Engineer: The target is acetyl-CoA carboxylase from Lacticaseibacillus, possibly a single domain of it: MDKIELSKYSQVIYARAQELFTKHRNTRYWLTVVNERYDQQFNFFFNIVPRGQRHKSIPLHTLERYSLPLLERTVAELRSVLPVTYEFVGFTGMTWPESGRVIQYRREFDE

The starting nanobody, numbered sequentially along its chain, is: QVQLVESGGGLVQPGRSLRLSCAASGYSISFLGVAWYRQAPGKQRELVASISSTGSTDYADSVKGRFTISRDNGKNTVYLQMNSLKPEDTAVYYCNVILSDYWGQGTQVTVSS

Co-folded model of the target and the binder:
Amino acid sequence: MDKIELSKYSQVIYARAQELFTKHRNTRYWLTVVNERYDQQFNFFFNIVPRGQRHKSIPLHTLERYSLPLLERTVAELRSVLPVTYEFVGFTGMTWPESGRVIQYRREFDE
Amino acid sequence: QVQLVESGGGLVQPGRSLRLSCAASGYSISFLGVAWYRQAPGKQRELVASISSTGSTDYADSVKGRFTISRDNGKNTVYLQMNSLKPEDTAVYYCNVILSDYWGQGTQVTVSS
């Protein structure tokens, strides 16, 4: 009966990503989450590559509450409305606390 | 993924109106952008109208002044009011959360004398 609703963090991230959506065909989109260990925050970037144009990486939001469980819940919510590829940079050797799964990242872009 | 269901299509005469509905269950669309697309046989799917997460609307030139997209958060539904329908509007109409790749079965609109 009760409807699922995005948390406030996910709403901001989705809204900013949605505003960057171009109506051009042949555009690749993906999202990068960076673990900023020194600043103790998680940064969300939206990546845009229109066909024949250079890659743009646009900051969406900083999650200043440095909590891996919070990040896991935020990402899970976002996947339901942003079904793009997600990259996780700076999470080498870490696992998601609730699911227990290894946090995937792209090796060639790690650190 | 958020799944949306289209309804409200039908067979109507030119010049008449239809209102299409785009509803979600189990997930609130209050803070989501939603768009209507249409696809005629043998043609590519084209954007018809959109309503952003903040309420901004946009329309294809071919439907401006005739179609209106709106949101009713209390019913968790986005509508497409289609006035002054023309045979060229004949298509299957789909709604979709903006940036999502989920596509339902759509609802058929046929405008014919």
């Amino acid at each position: 009966m009760d409807k699922i609703e995005l948390s406030k963090y996910s709403q901001v991230i989705y809204a900013r990503a949605q505003e960057l959506f171009t109506k051009h065909r042949n555009t690749r989109y993906w999202l990068t989450v960076v673990n900023e260990r020194y600043d103790q925050q998680f940064n969300f970037f939206f990546n845009i590559v229109p066909r024949g144009q250079r890659h743009k990486s646009i900051p969406l939001h900083t999650l200043e509450r440095y909590s891996l469980p919070l990040l896991e819940r935020t990402v899970a919510e976002l996947r339901s409305v942003l079904p793009v590829t997600y990259e996780f940079v700076g999470f080498t050797g870490m696992t998601w606390p609730e699911s227990g799964r290894v946090i995937q990242y792209r090796r060639e872009f790690d650190e | 993924q958020v799944q949306l269901v289209e309804s409200g299509g039908g067979l109507v005469q030119p010049g008449r109106s239809l209102r299409l509905s785009c509803a979600a269950s189990g997930y609130s669309i209050s803070f989501l952008g939603v768009a209507w697309y249409r696809q005629a046989p043998g043609k590519q799917r084209e954007l018809v109208a959109s309503i952003s997460s903040t309420g901004s609307t946009d329309y294809a030139d071919s439907v401006k002044g005739r179609f209106t997209i709106s949101r009713d958060n209390g019913k968790n539904t986005v509508y497409l009011q289609m006035n002054s329908l023309k045979p060229e509007d004949t298509a299957v109409y789909y709604c979709n959360v903006i940036l999502s790749d989920y596509w339902g079965q759509g609802t058929q609109v046929t405008v014919s004398s």

Analyst: The structures and outcomes here are all computational, so every effect on binding is predicted rather than measured in an experiment.

Engineer: What does the first trial, S50E/V97M/I98Y, do?

Analyst: It ranks far worse than the starting sequence. In the binder's CDR3, V97 rests against target Y14, while I98 hydrogen-bonds to Y14 through its backbone and lies against Q18 and F21. S50, in CDR2, has no lasting contact. The variant cannot be placed reliably. Larger side chains may crowd this patch, but no single edit can be blamed.

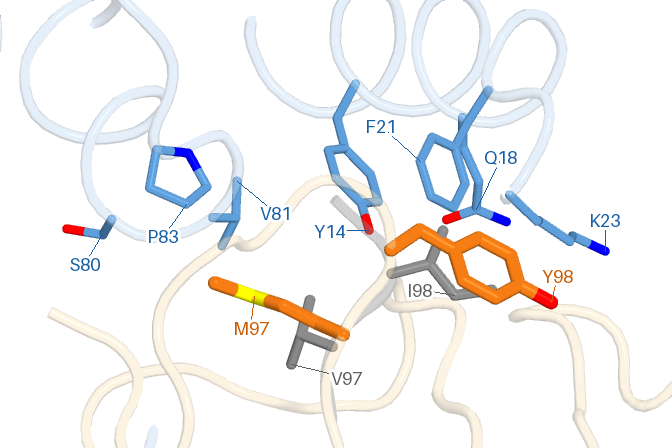
Binder edits I98Y and V97M near target Y14, Q18 and F21, with old side chains gray, new ones orange and target residues blue. The close-ups each come from a single predicted structure, whose polar contacts are dashed; the discussion ignores those that don't recur across predictions.

Engineer: How does S53A fare?

Analyst: It ranks worse. The backbone of binder S53, in CDR2, hydrogen-bonds to target Q18, and with alanine the binding position becomes uncertain. Alanine has the same backbone groups, so that contact alone doesn't explain the loss.

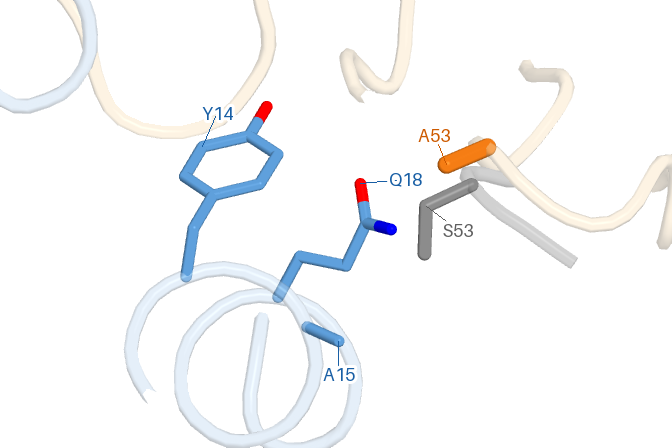
S53A beside target Y14, A15 and Q18.

Engineer: And S53Y?

Analyst: Tyrosine also ranks worse, with no dependable placement. Neither removing serine's hydroxyl nor putting one on a large ring helps, which suggests that a small polar side chain suits this spot by target Q18.

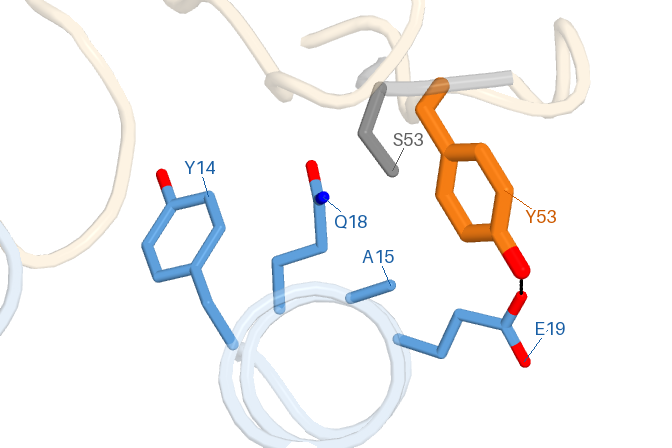
S53Y beside target Y14, Q18 and E19.

Engineer: What about L32I in CDR1?

Analyst: That ranks far worse. Binder L32 nestles against Y14 and V81, both on target helices, and the variant has no trustworthy bound arrangement. Isoleucine is just as greasy but branches nearer the backbone, so shape probably matters here.

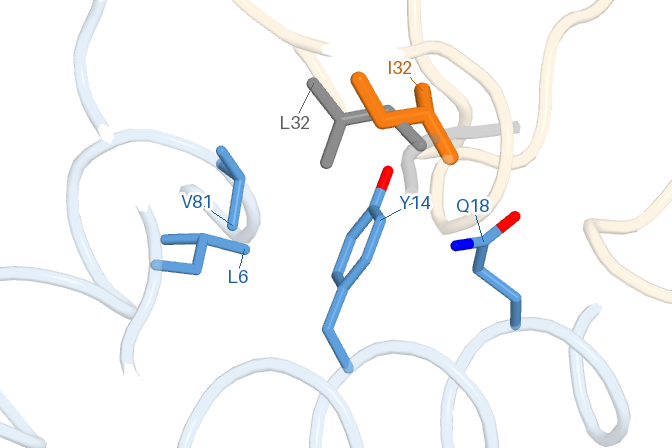
L32I with target L6, Y14, Q18 and V81.

Engineer: What happens with L99R?

Analyst: The design ranks far worse. Binder L99, in CDR3, sits among target A17, F21, F46 and L82, all nonpolar. Arginine leaves the complex poorly defined, plausibly because burying a charge there costs it contact with water and offers little in return.

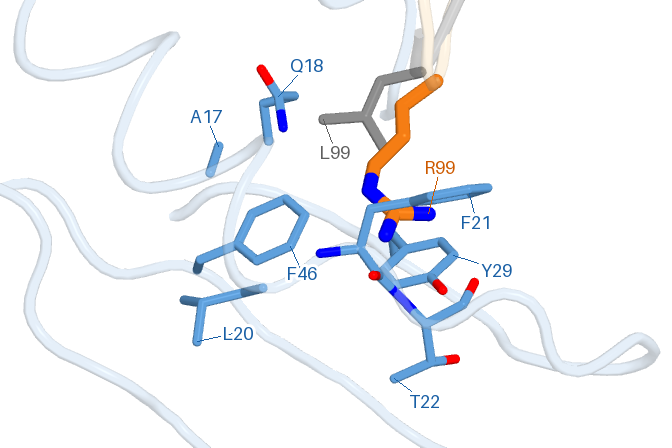
L99R, overlaid on the earlier design's pose, with target A17, F21, Y29 and F46.

Engineer: How about L32E?

Analyst: It too ranks far worse, and no clear binding position emerges. A carboxylate is probably a poor replacement for leucine against the ring of target Y14 and the methyl groups of V81.

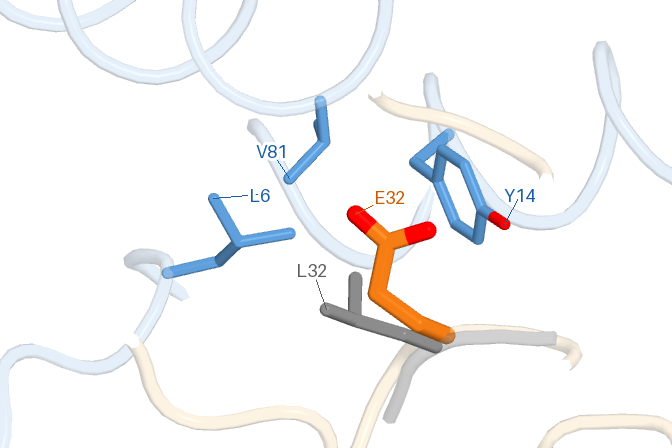
L32E, overlaid on the earlier design's pose, with target L6, Y14 and V81.

Engineer: Where does F31P land?

Analyst: It ranks far worse. Binder F31, in CDR1, leans on target E5 and Q11, while the variant's placement is unresolved. Proline removes the aromatic surface and restricts the backbone next to L32, and either change could be responsible.

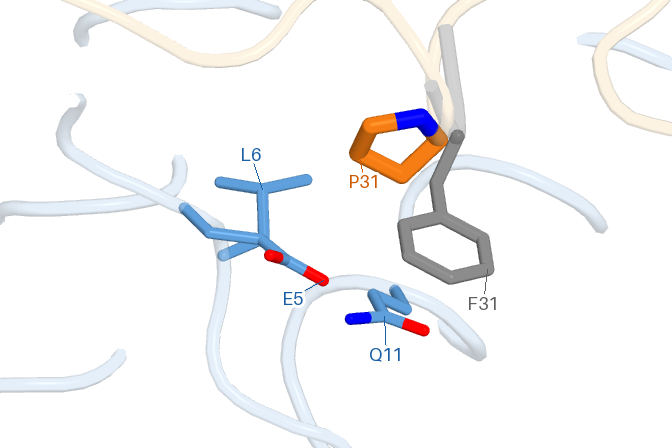
F31P, overlaid on the earlier design's pose, with target E5, L6 and Q11.

Engineer: What comes of G26N/L32T/G33A?

Analyst: This combination ranks far worse, without a reliable model of the complex. In the parent sequence, binder G26 pairs backbone to backbone with target I4, and the backbone of G33 hydrogen-bonds to Y14. Replacing glycines may strain CDR1, and threonine offers Y14 and V81 less nonpolar surface than leucine, but these effects can't be separated.

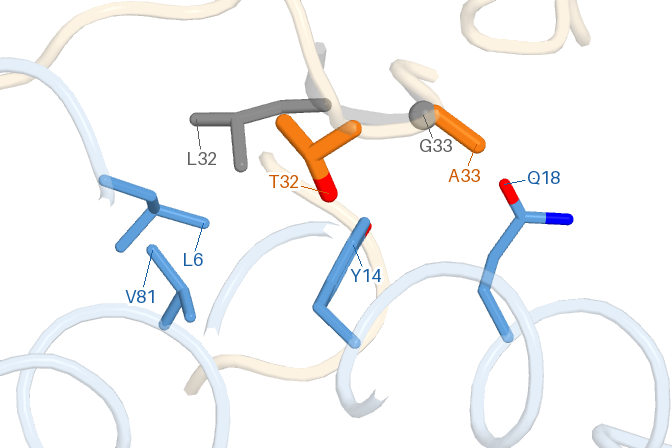
L32T and G33A, overlaid on the earlier design's pose, with target Y14, Q18 and V81.

Engineer: What does L99F do?

Analyst: It ranks better and becomes the parent sequence. Binder F99 keeps leucine's contacts with target A17, F21, F46 and L82, and also reaches Q18 and Y29. The broader ring seems to fill this aromatic pocket more fully.

The surroundings shift too. Binder F31 gains a backbone hydrogen bond to Q18, L47 meets F21, and D61 takes over from D58 in the salt bridge with target K23. Binder V97 and I98 lose their contacts with Y14.

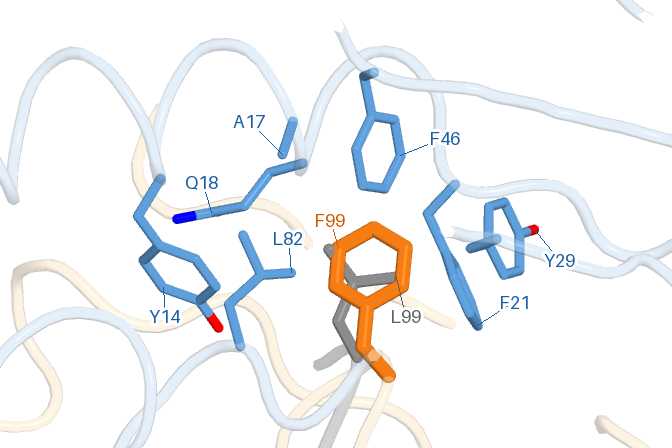
L99F among target A17, Q18, F21, Y29, F46 and L82.

Engineer: And Y27W/L32N/S52E on that background?

Analyst: They rank far worse, leaving the binder's position in doubt. In the parent sequence, binder Y27 only grazes target S80, S52 only grazes Q18, and L32 rests on V81. Asparagine puts a polar group at that nonpolar contact, and glutamate may be repelled by nearby target E19, though neither is tested alone.

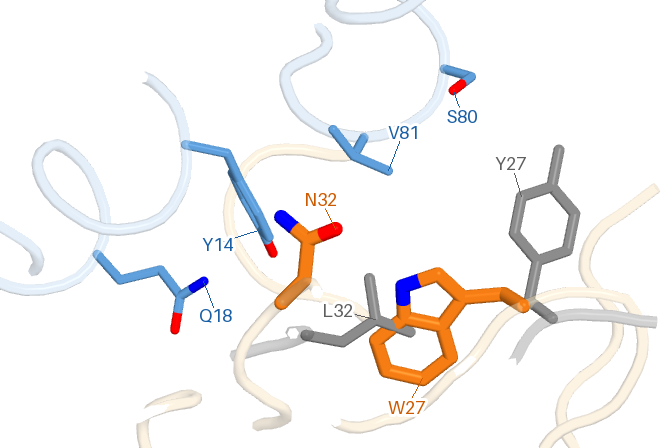
L32N and Y27W, overlaid on the earlier design's pose, with target Y14, Q18, S80 and V81.

Engineer: How does S53H/D58E/S100G compare?

Analyst: It ranks far worse, with no settled binding mode. Binder S53 bonds to target Q18 through both backbone and side chain in the parent sequence, whereas D58 and S100 just brush K23 and P83. Losing the serine at 53 fits the earlier results there, but the other edits may contribute.

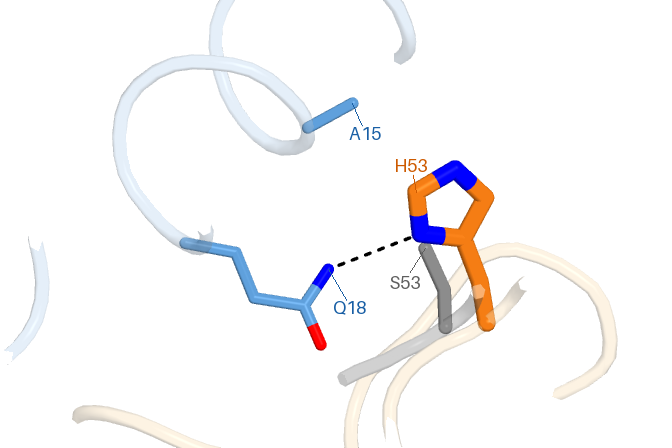
S53H beside target A15 and Q18.

Engineer: What about Y27L alone?

Analyst: This one ranks better, so it joins F99 in the parent sequence. Binder Y27, in CDR1, has only marginal contact with target S80, while leucine settles against I4. Binder V2 also meets I4, S100 meets V81, and I98 regains its backbone bond to Y14, although F31 and S53 lose their bonds to Q18. A smaller aliphatic side chain may let this edge of the interface fit more closely.

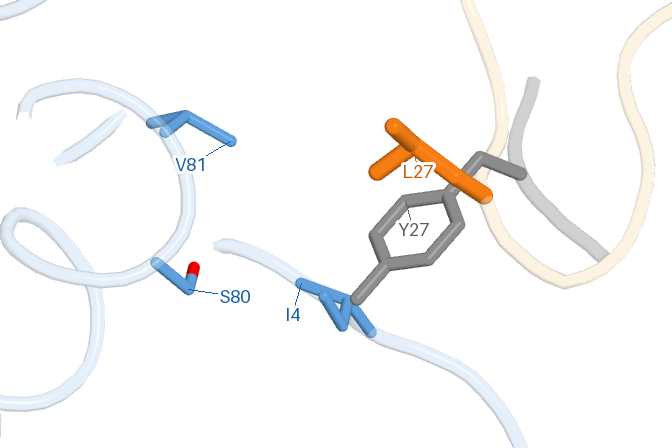
Y27L with target I4, S80 and V81.

Engineer: What is the result of G26Y/I98T/Y102K?

Analyst: It ranks far worse and cannot be positioned with confidence. All the replaced residues engage the target. G26 pairs with the backbone of I4, I98 contacts Y14, Q18 and F21, and Y102, in CDR3, covers I4 and hydrogen-bonds to the backbone of S80. Lost nonpolar surface at binder positions 98 and 102 is one possible cause.

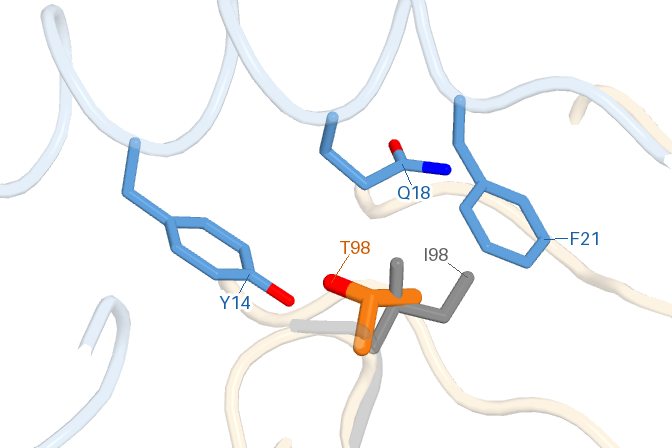
I98T, overlaid on the earlier design's pose, with target Y14, Q18 and F21.

Engineer: How does L32Y do?

Analyst: It ranks far worse. Binder Y32 keeps target Y14 and reaches L6, but gives up V81. Elsewhere, binder S53 and S56 gain hydrogen bonds to Q18 and E19. In the framework, Q44 loses its bond to target R25, L47 moves from K23 to R25, and D61 loses its salt bridge with K23. The larger ring may shift the binder's seating, though these exchanges don't clearly explain so large a drop.

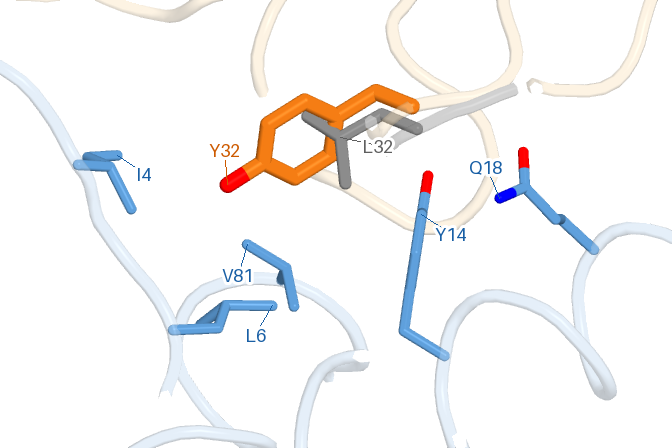
L32Y with target L6, Y14, Q18 and V81.

Engineer: And F99I?

Analyst: Isoleucine ranks far worse, and the model offers no firm placement. It presumably cannot span the target pocket from A17 and F21 to Y29, F46 and L82 as the binder's phenylalanine does. Being nonpolar appears insufficient without the size and shape to match.

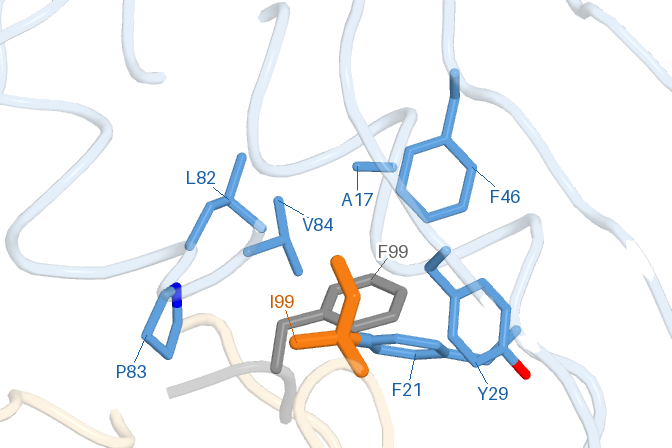
F99I among target A17, F21, Y29, F46 and L82.

Engineer: What happens with L32Y/S52R/S56R?

Analyst: The design ranks better, and all three edits enter the parent sequence. In CDR2, S52 has only a hydrogen bond to target E19, whereas R52 lies along Q18, E19 and F21 and bonds to the backbone of Q18 and F21. S56 has no persistent partner, but R56 forms a salt bridge with E19 and bonds to its backbone. Binder Y32 now touches L6, Y14 and V81, while G33 and S53 gain bonds to Q18.

Since L32Y alone ranks far worse, the arginines together make the difference, probably by reaching an acidic side chain and backbone carbonyls with their long, positive side chains. Their separate shares are unknown, as is whether tyrosine beats leucine alongside them.

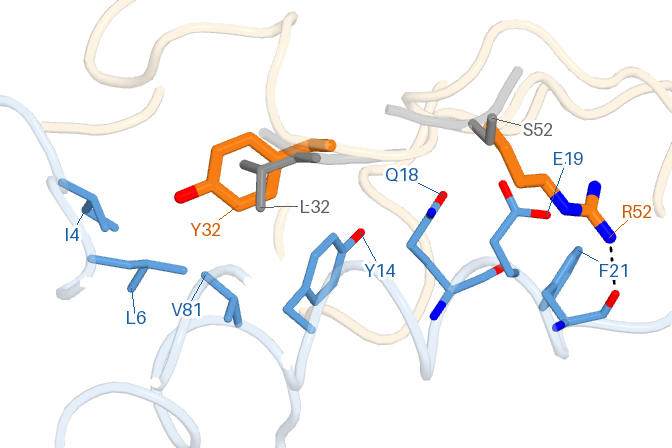
L32Y and S52R with target L6, Y14, Q18, E19, F21 and V81.

Engineer: What does G26R do?

Analyst: It ranks about the same, so the parent sequence keeps glycine. Binder R26 retains the backbone pairing with target I4 and adds no contact. A bond between backbones can evidently survive a very different side chain.

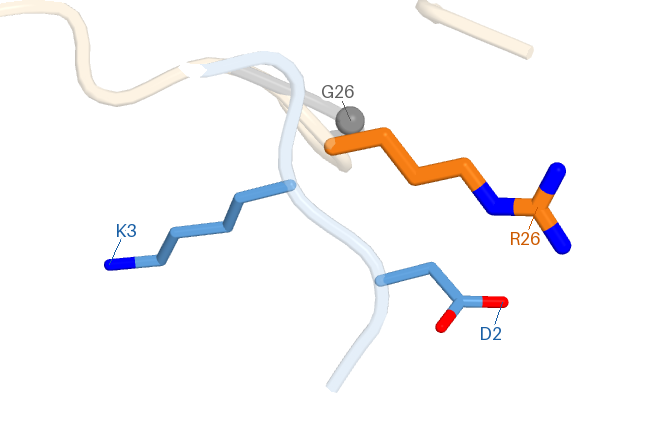
G26R near target D2 and K3.

Engineer: Which design is best overall?

Analyst: The one carrying Y27L/L32Y/S52R/S56R/L99F, which ranks far better than the start and has a confidently predicted interface: QVQLVESGGGLVQPGRSLRLSCAASGLSISFYGVAWYRQAPGKQRELVASIRSTGRTDYADSVKGRFTISRDNGKNTVYLQMNSLKPEDTAVYYCNVIFSDYWGQGTQVTVSS

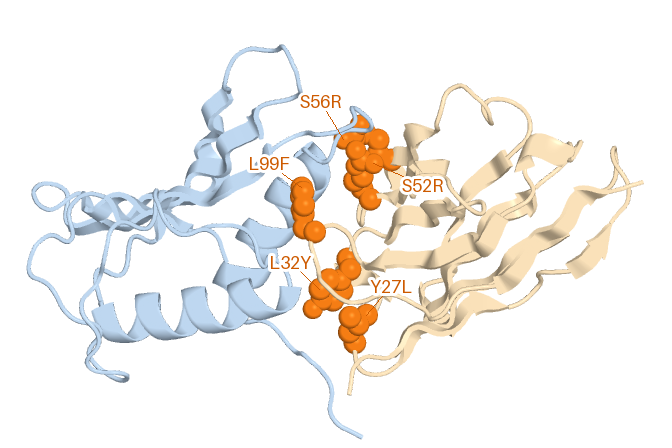
The whole final complex, with the target pale blue, the binder pale orange and side chains that differ from the start as orange spheres.

Engineer: What does this target want from a binder?

Analyst: The predictions favor a broad aromatic ring at binder position 99, in the pocket lined by target A17, F21, Y29, F46 and L82, with I98 alongside. They favor the arginine pair at 52 and 56 against target Q18, E19 and F21, and a small polar serine at 53. Position 32, facing Y14 and V81, suits leucine, or tyrosine when the arginines accompany it. Leucine is preferred to tyrosine at 27, although its own contact with I4 doesn't persist in the final model.

Backbone bonds from binder G26 to target I4 and from G33 to Y14 and Q18 support that core, as do Y102 against I4 and the framework salt bridge from D61 to K23. The predictions argue against arginine or isoleucine at 99, isoleucine, glutamate or an unaccompanied tyrosine at 32, proline at 31, and alanine or tyrosine at 53.